# Reading a minibinder interface on a DNA methyltransferase-family domain

A phenylalanine at the very end of the target chain marked this binding site, beside a short, leucine-rich helix with acidic side chains nearby. The target was a bacterial methylated-DNA-[protein]-cysteine S-methyltransferase DNA binding domain-containing protein. All structures and binding effects here were model predictions, and experiments might show something different.

Target sequence: MSIESSPVPLNKTARIEAIIALIPAGRVVSYGQVADLAGLPGRARLVGKVLRETDKVLPWHRVLGAAGTISLPKGSPSFAEQTGRLQREGVVVIGGRVRMKEWQWQPDLAELLFLLPF

Starting binder, 70 residues: QEEEEEEEAKIRKKVRFTYFMLKSRGLKELRRILKKLKKFFKDNPDKRKYIKAIIKLVEKLIREKEEEEQ

Here is the predicted structure of the unmutated complex.
Amino acid sequence: MSIESSPVPLNKTARIEAIIALIPAGRVVSYGQVADLAGLPGRARLVGKVLRETDKVLPWHRVLGAAGTISLPKGSPSFAEQTGRLQREGVVVIGGRVRMKEWQWQPDLAELLFLLPF
Amino acid sequence: QEEEEEEEAKIRKKVRFTYFMLKSRGLKELRRILKKLKKFFKDNPDKRKYIKAIIKLVEKLIREKEEEEQ
Repeated sequence: MSIESSPVPLNKTARIEAIIALIPAGRVVSYGQVADLAGLPGRARLVGKVLRETDKVLPWHRVLGAAGTISLPKGSPSFAEQTGRLQREGVVVIGGRVRMKEWQWQPDLAELLFLLPF
Repeated sequence: QEEEEEEEAKIRKKVRFTYFMLKSRGLKELRRILKKLKKFFKDNPDKRKYIKAIIKLVEKLIREKEEEEQ
């Protein structure tokens, strides 16, 4: 059976949403990491678009820029909300930045395949 | 009947997603994943049809990458 013969294309938005829904409390990911886990390497900007447009309740606050940066305008209500949500989960945020070495989610891919809802 | 068709459709979608997730991974990582999947197959009898389908996909990916490195 050919993988390409499927009549229903895989939904990129749904894959991104499913990965984001699985990020544990107290862990963070970069936009690029989400794209990579969703099988879309190089599509970090699409992840941002999905988060802006989704109607699903997702842990958006756990998704950061590659250097651990909160990508929202500094001083905005949204910046403060993301910072607060992370802090309530125990994540250390200093100057709008999270130390990715310490807080980055490192899922086991075999286990991740079990956790996905599809 | 209808439930089996839905289950098979879910498995096909999972195999397709897994292909996109894993196709760019290296041989070392794929072999590690295969080892864990075989353990999961043994430990999860209620999911064996699903896990076997994923194992077959990973074995195919490994074979293809080994041939590319020849």

From the binder's first helix, Phe17 lay among target Leu10, Leu113, Leu116 and Phe118, while Lys14 hydrogen-bonded to the backbone of the target's tail. The second and third helices covered target Leu109, Ala110 and Phe114. Binder Arg25 and Lys36 formed salt bridges with target Asp36 and Asp108, respectively.

Every replacement was in the binder, and each variant was compared with the baseline, the best design up to that point.

## Along the target's leucine-rich helix

F20T with I33W made predicted binding far weaker. The model found no reliable placement for the binder. Its Phe20 had grazed target Arg15, and its Ile33 had rested on target Leu109. Losing the first ring or crowding the helix with tryptophan could each have been responsible.

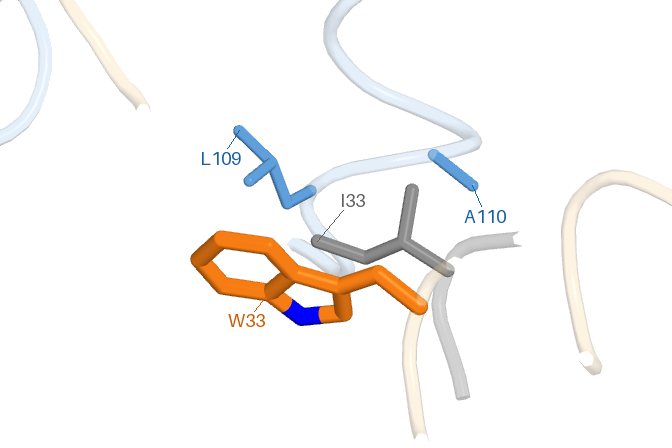
I33W near target Leu109 and Ala110, with the old side chain gray, the new one orange and target residues blue. These views use one predicted model apiece and draw its polar contacts as dashes; the discussion ignores those that don't recur across predictions.

After K14Q, F40K and Y50P, modelled binding moved neither clearly up nor down, and the baseline stayed. Binder positions 14 and 50 lost their hydrogen bonds to the target backbone. Binder Lys40 kept the old ring's contact with target Phe114 and formed a salt bridge with target Glu111, which may have compensated.

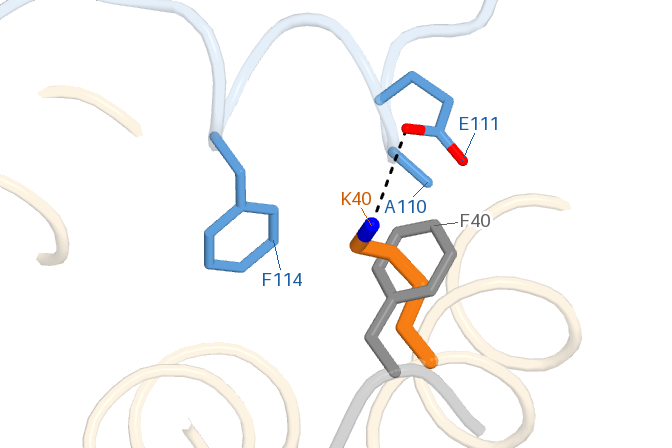
F40K beside target Ala110, Glu111 and Phe114.

With T18W, Y19F, K47L and Y50V, predicted binding went far down. No dependable complex emerged. Binder Thr18 had sat against target Leu113, where tryptophan may have been too large, but the other replacements also altered side chains facing target Ile3 and Phe114.

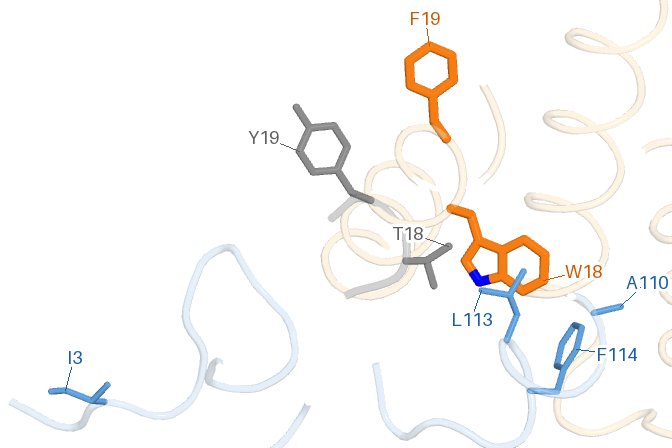
T18W and Y19F with target Ile3, Ala110, Leu113 and Phe114.

Predicted affinity for S24H with K47E was essentially unaltered, so the pair was not adopted. In the binder's loops, His24 reached target Pro41, where serine had made no lasting contact, and Glu47 lost lysine's faint touch on target Phe114. These peripheral changes apparently mattered little or cancelled.

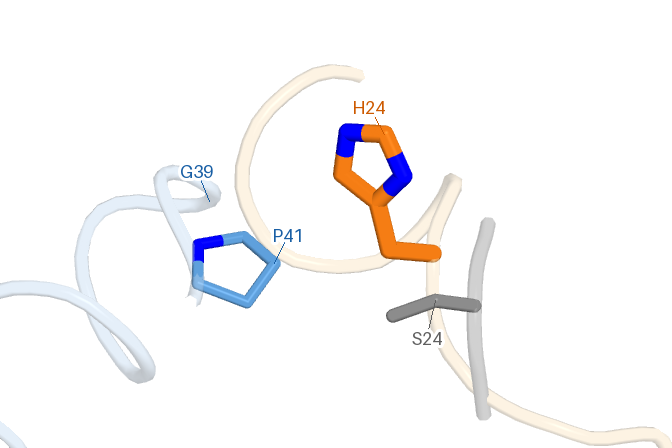
S24H beside target Gly39 and Pro41.

K36M with K47R lowered the computed affinity. Binder Met36 still touched target Ala110 but, being uncharged, could not keep the salt bridge to target Asp108. That loss plausibly outweighed the closer contact of binder Arg47 with target Phe114.

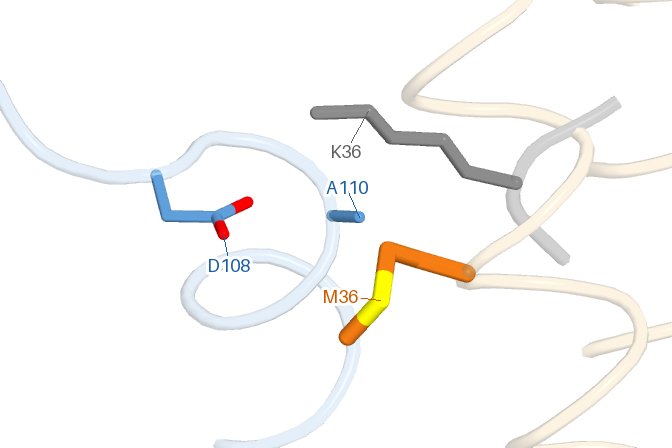
K36M beside target Asp108 and Ala110.

The model's guess was that M21I with I33V weakened binding. Binder Met21 had spanned target Leu112 and Leu113, whereas isoleucine reached only Leu113. Binder Val33 kept target Leu109 and added Ala110, but binder Lys14 and Phe17 stopped packing against target Leu113. Two shorter side chains together may have loosened the fit.

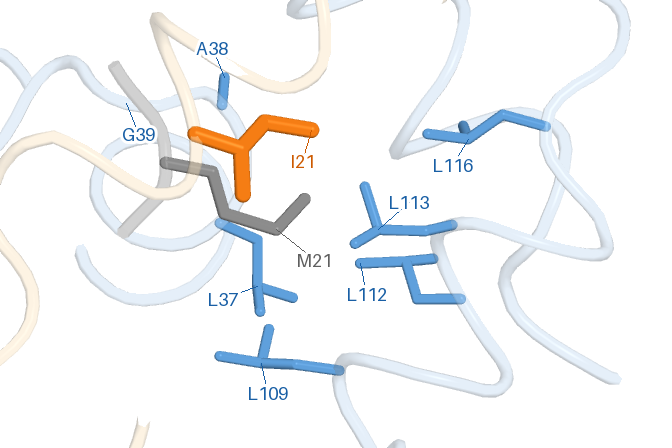
M21I among target Leu37, Leu109, Leu112, Leu113 and Leu116.

S24H with Y50F made predicted binding stronger, and both entered the baseline. Binder His24 again met target Pro41. Binder Phe50 stayed against target Phe114 while giving up tyrosine's hydrogen bond to the backbone of target Leu113. Since S24H had brought no gain alongside K47E, Y50F was the likelier contributor, perhaps because a plain ring suited this nonpolar patch, though it was never tried alone.

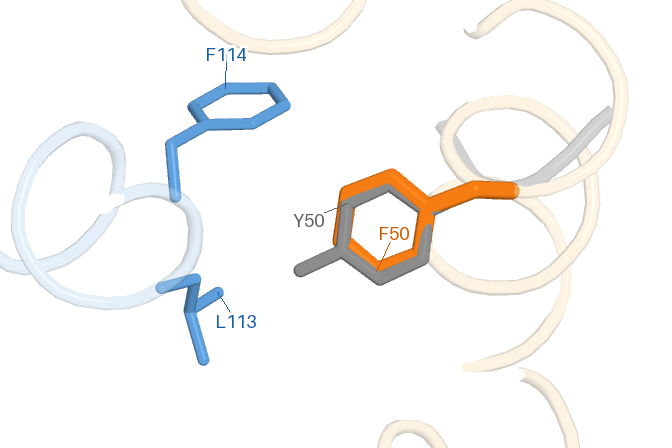
Y50F beside target Leu113 and Phe114.

## The target's tail and acidic rim

Per the model, binding after K13E, K14R, R16H and R25E moved sharply downward. The binder could no longer be placed with confidence. Its Lys13 and Lys14 had lain against target Phe118, and its Arg25 had paired with target Asp36. Glutamate at position 25 would probably have repelled that aspartate, although the other replacements could have shared the blame.

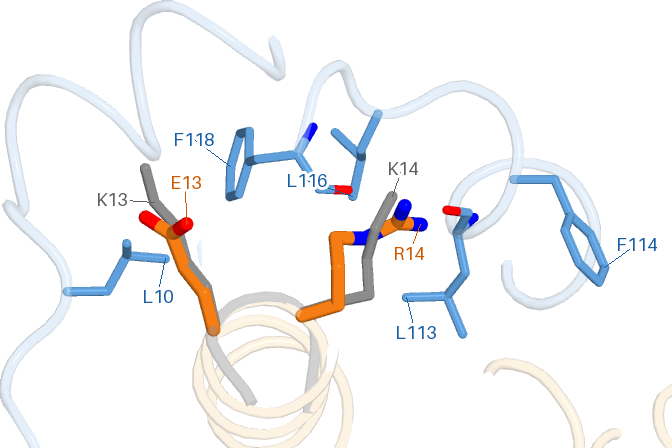
K14R and K13E near target Leu10, Leu113, Leu116 and Phe118, with the variant laid onto the earlier design's pose.

With R25K and K60R, predicted binding went down. Binder Lys25 only brushed target Asp36, losing arginine's salt bridge, its backbone hydrogen bond and its contact with target Leu109. Binder Arg60 hardly reached target Ile3. Positive charge alone seemed insufficient at position 25, where arginine offered more reach and more hydrogen-bonding geometries.

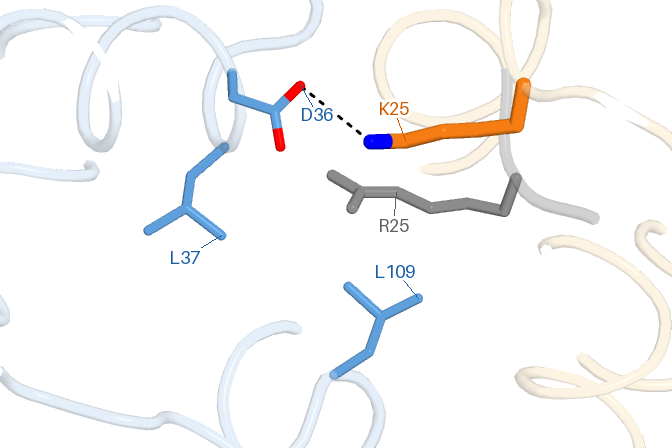
R25K beside target Asp36, Leu37 and Leu109.

Computed affinity for Y19K, F20D, E29W and F40Y was severely compromised. New contacts did form: binder Asp20 paired with target Arg15, Trp29 lay on target Leu109, and Tyr40 hydrogen-bonded to target Asp108. However, position 40 left target Phe114, position 19 left target Ile3, and binder Met21 lost both its leucine partners. The additions apparently could not repay the lost hydrophobic packing.

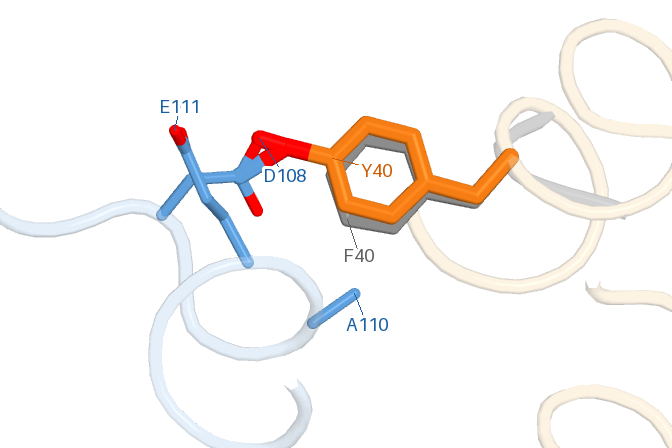
F40Y near target Asp108, Ala110 and Glu111, with the old binder laid onto the new pose.

## Target Phe114 and the amino-terminal edge

I51T with I54Y lowered the predicted affinity. Binder Thr51 still touched target Phe114, and the larger Tyr54 gained packing there and a hydrogen bond to the backbone of target Leu113. Meanwhile binder Phe50 lost Phe114 and binder Lys14 lost its bond to that backbone, suggesting that tyrosine displaced existing partners.

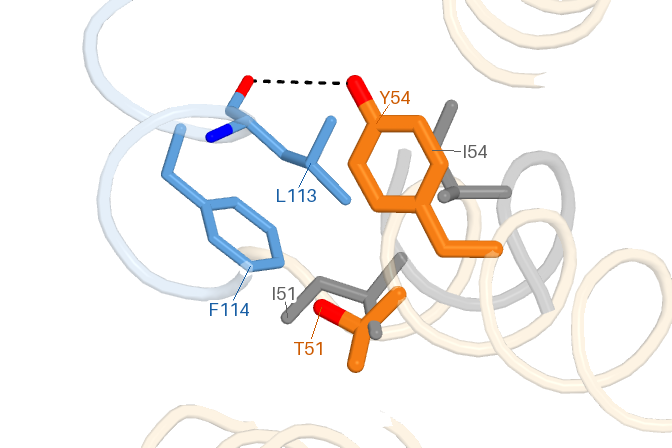
I54Y and I51T beside target Leu113 and Phe114.

V15M, Y19D and F50W were expected to leave binding about unchanged, and were not kept. Binder positions 15 and 19 let go of target Ile3, while Trp50 preserved the aromatic contact with target Phe114. The contacts with Ile3 therefore looked dispensable.

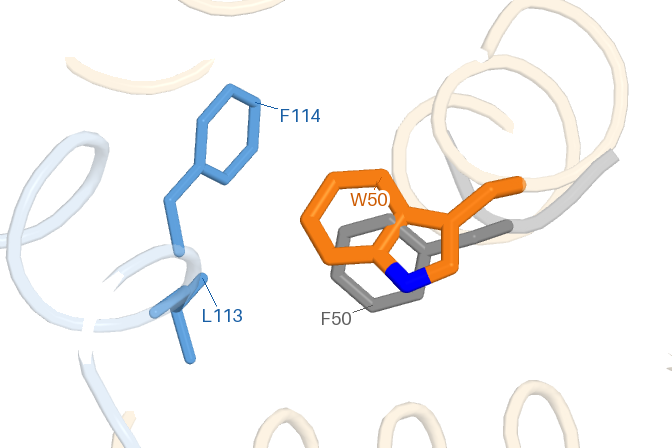
F50W beside target Leu113 and Phe114.

F20N with L37A made modelled binding far weaker. Binder Phe20 had lain against target Arg15, whereas asparagine merely grazed target Gly39. Binder Ala37 touched target Phe114, which the longer leucine had not, hinting at a shifted binder. Contacts with target Pro41, Leu112 and Phe118 were also lost elsewhere.

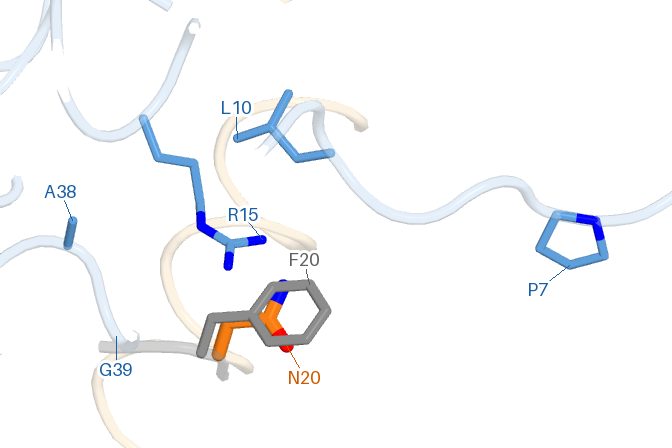
F20N near target Leu10, Arg15, Ala38 and Gly39.

After R16W and I51V, predicted binding moved downward. Binder Trp16 settled on target Val8 and Pro9, an edge arginine had scarcely reached, and Val51 retained target Phe114. The cost may have come indirectly, because binder Arg25 lost its salt bridge to target Asp36 and its contact with target Leu109.

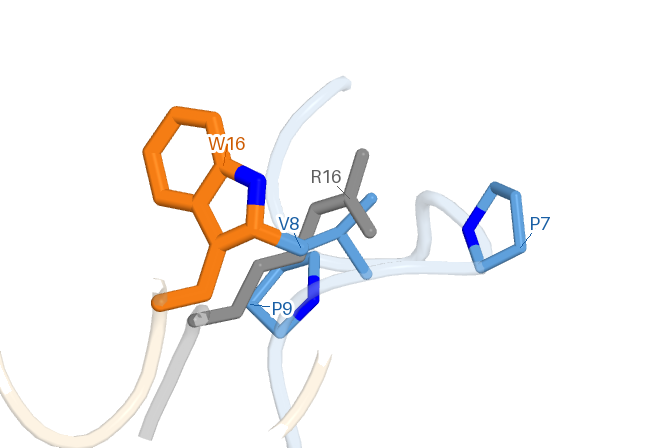
R16W beside target Pro7, Val8 and Pro9.

## The binder's first helix and the loops

With T18S and N44R, predicted binding went up greatly, and both joined the baseline. Binder Asn44 had made no stable contact, but arginine formed a salt bridge with target Glu111 and lay against Phe114. The smaller binder Ser18 only skimmed target Leu113 and Leu116, and binder Lys14 traded its earlier backbone bonds for one to target Phe114. The new charge pair was an appealing explanation, although extra room at position 18 could also have helped.

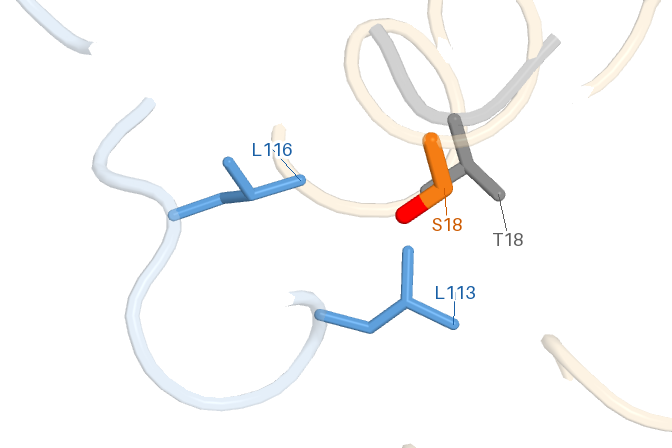
T18S beside target Leu113 and Leu116.

Predicted affinity for Q1N, R16I, M21I and I51T was improved, and all four were carried forward. Binder Asn1 and Ile16 had no persistent target contact, and Thr51 stayed on target Phe114. Position 21 exchanged target Leu112 for Leu113 while keeping Leu116. The contacts did not clearly explain the gain. Both M21I and I51T had appeared in losing variants, so their effects may have depended on their neighbours.

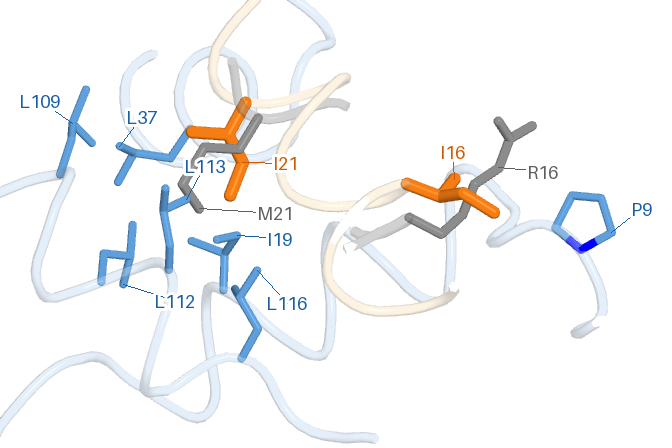
M21I and R16I with target Pro9, Leu112, Leu113 and Leu116.

K10L, K13I, R25L and K47M lowered the modelled affinity. Binder Leu10 and Ile13 kept target Phe118, and Met47 kept target Phe114. Binder Leu25 still touched target Leu109 but could not bond with Asp36, and binder Arg44 lost its pairing with target Glu111. The missing salt bridges were the likeliest cause.

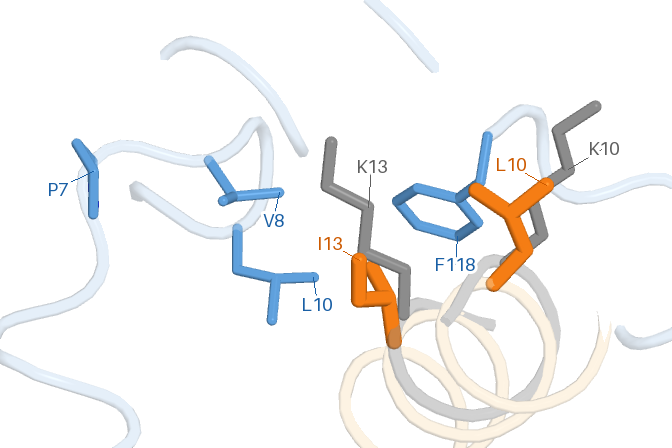
K13I and K10L near target Pro7, Val8, Leu10 and Phe118.

The model's estimate was that K10A, R25I and F50I greatly weakened binding. Binder Ile25 likewise held target Leu109 without Asp36, and the bridge to target Glu111 vanished again. Binder Ala10 nearly lost target Phe118, and Ile50 kept target Phe114 but lost Leu113, so reduced packing probably compounded the polar losses.

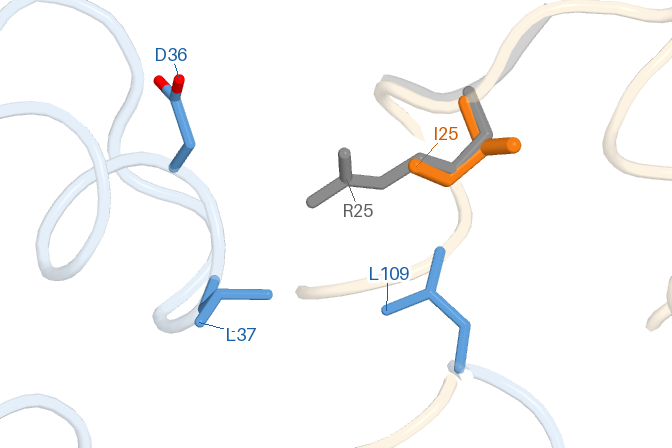
R25I beside target Asp36, Leu37 and Leu109.

A9R, F17M and K47E made predicted binding stronger, and all three were kept. Binder Met17 retained the ring's contacts with target Leu10, Arg15, Ile19, Leu116 and Phe118, losing only Ala18. Binder Arg9 made no lasting contact, and Glu47 touched target Phe114 as lysine had. Elsewhere, binder Arg12 and Tyr19 reached target Met1 and Ile3. Flexible methionine may have fitted the pocket more comfortably, but its effect was not isolated.

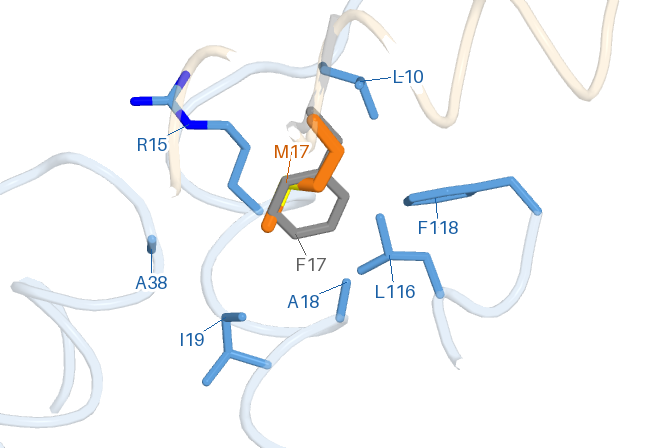
F17M among target Leu10, Arg15, Ile19, Leu116 and Phe118.

## The whole interface

That variant was the best overall, with predicted binding far better than the start's. It carried Q1N, A9R, R16I, F17M, T18S, M21I, S24H, N44R, K47E, Y50F and I51T.

Final binder: NEEEEEEERKIRKKVIMSYFILKHRGLKELRRILKKLKKFFKDRPDERKFTKAIIKLVEKLIREKEEEEQ

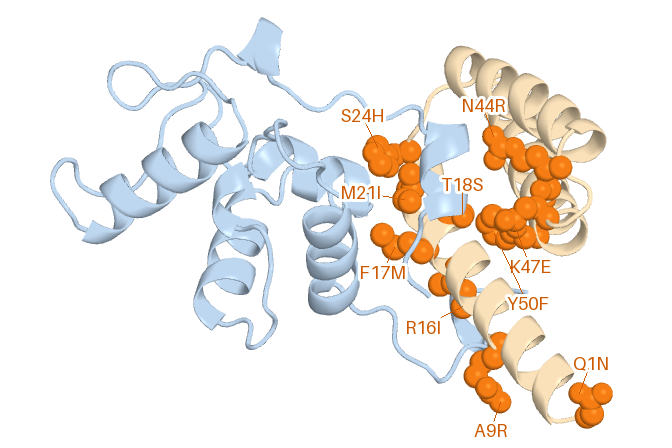
The final complex, with the target pale blue, the binder pale orange and side chains that differ from the start as orange spheres.

The predictions favored a hydrophobic centre: methionine at binder position 17 and a nonpolar side chain at 21 against the target's leucines, with aromatic rings at 40 and 50 on target Phe114. Those rings were not indispensable, since one variant lost both at little apparent cost. A small residue at 18 and phenylalanine at 20 were also preferred, although all this evidence came from combined replacements.

Around that centre, the predictions favored positive side chains facing the target's acids: binder Arg25 with Asp36, Lys36 with Asp108, and Arg44 with Glu111. Arg25 had the most consistent support, since every variant that replaced it fared worse, even with lysine. The changes to avoid were breaking these pairs, making position 20 polar, and adding bulky rings at 16, 18, 33 or 54, which accompanied either displaced contacts or the loss of a reliable complex.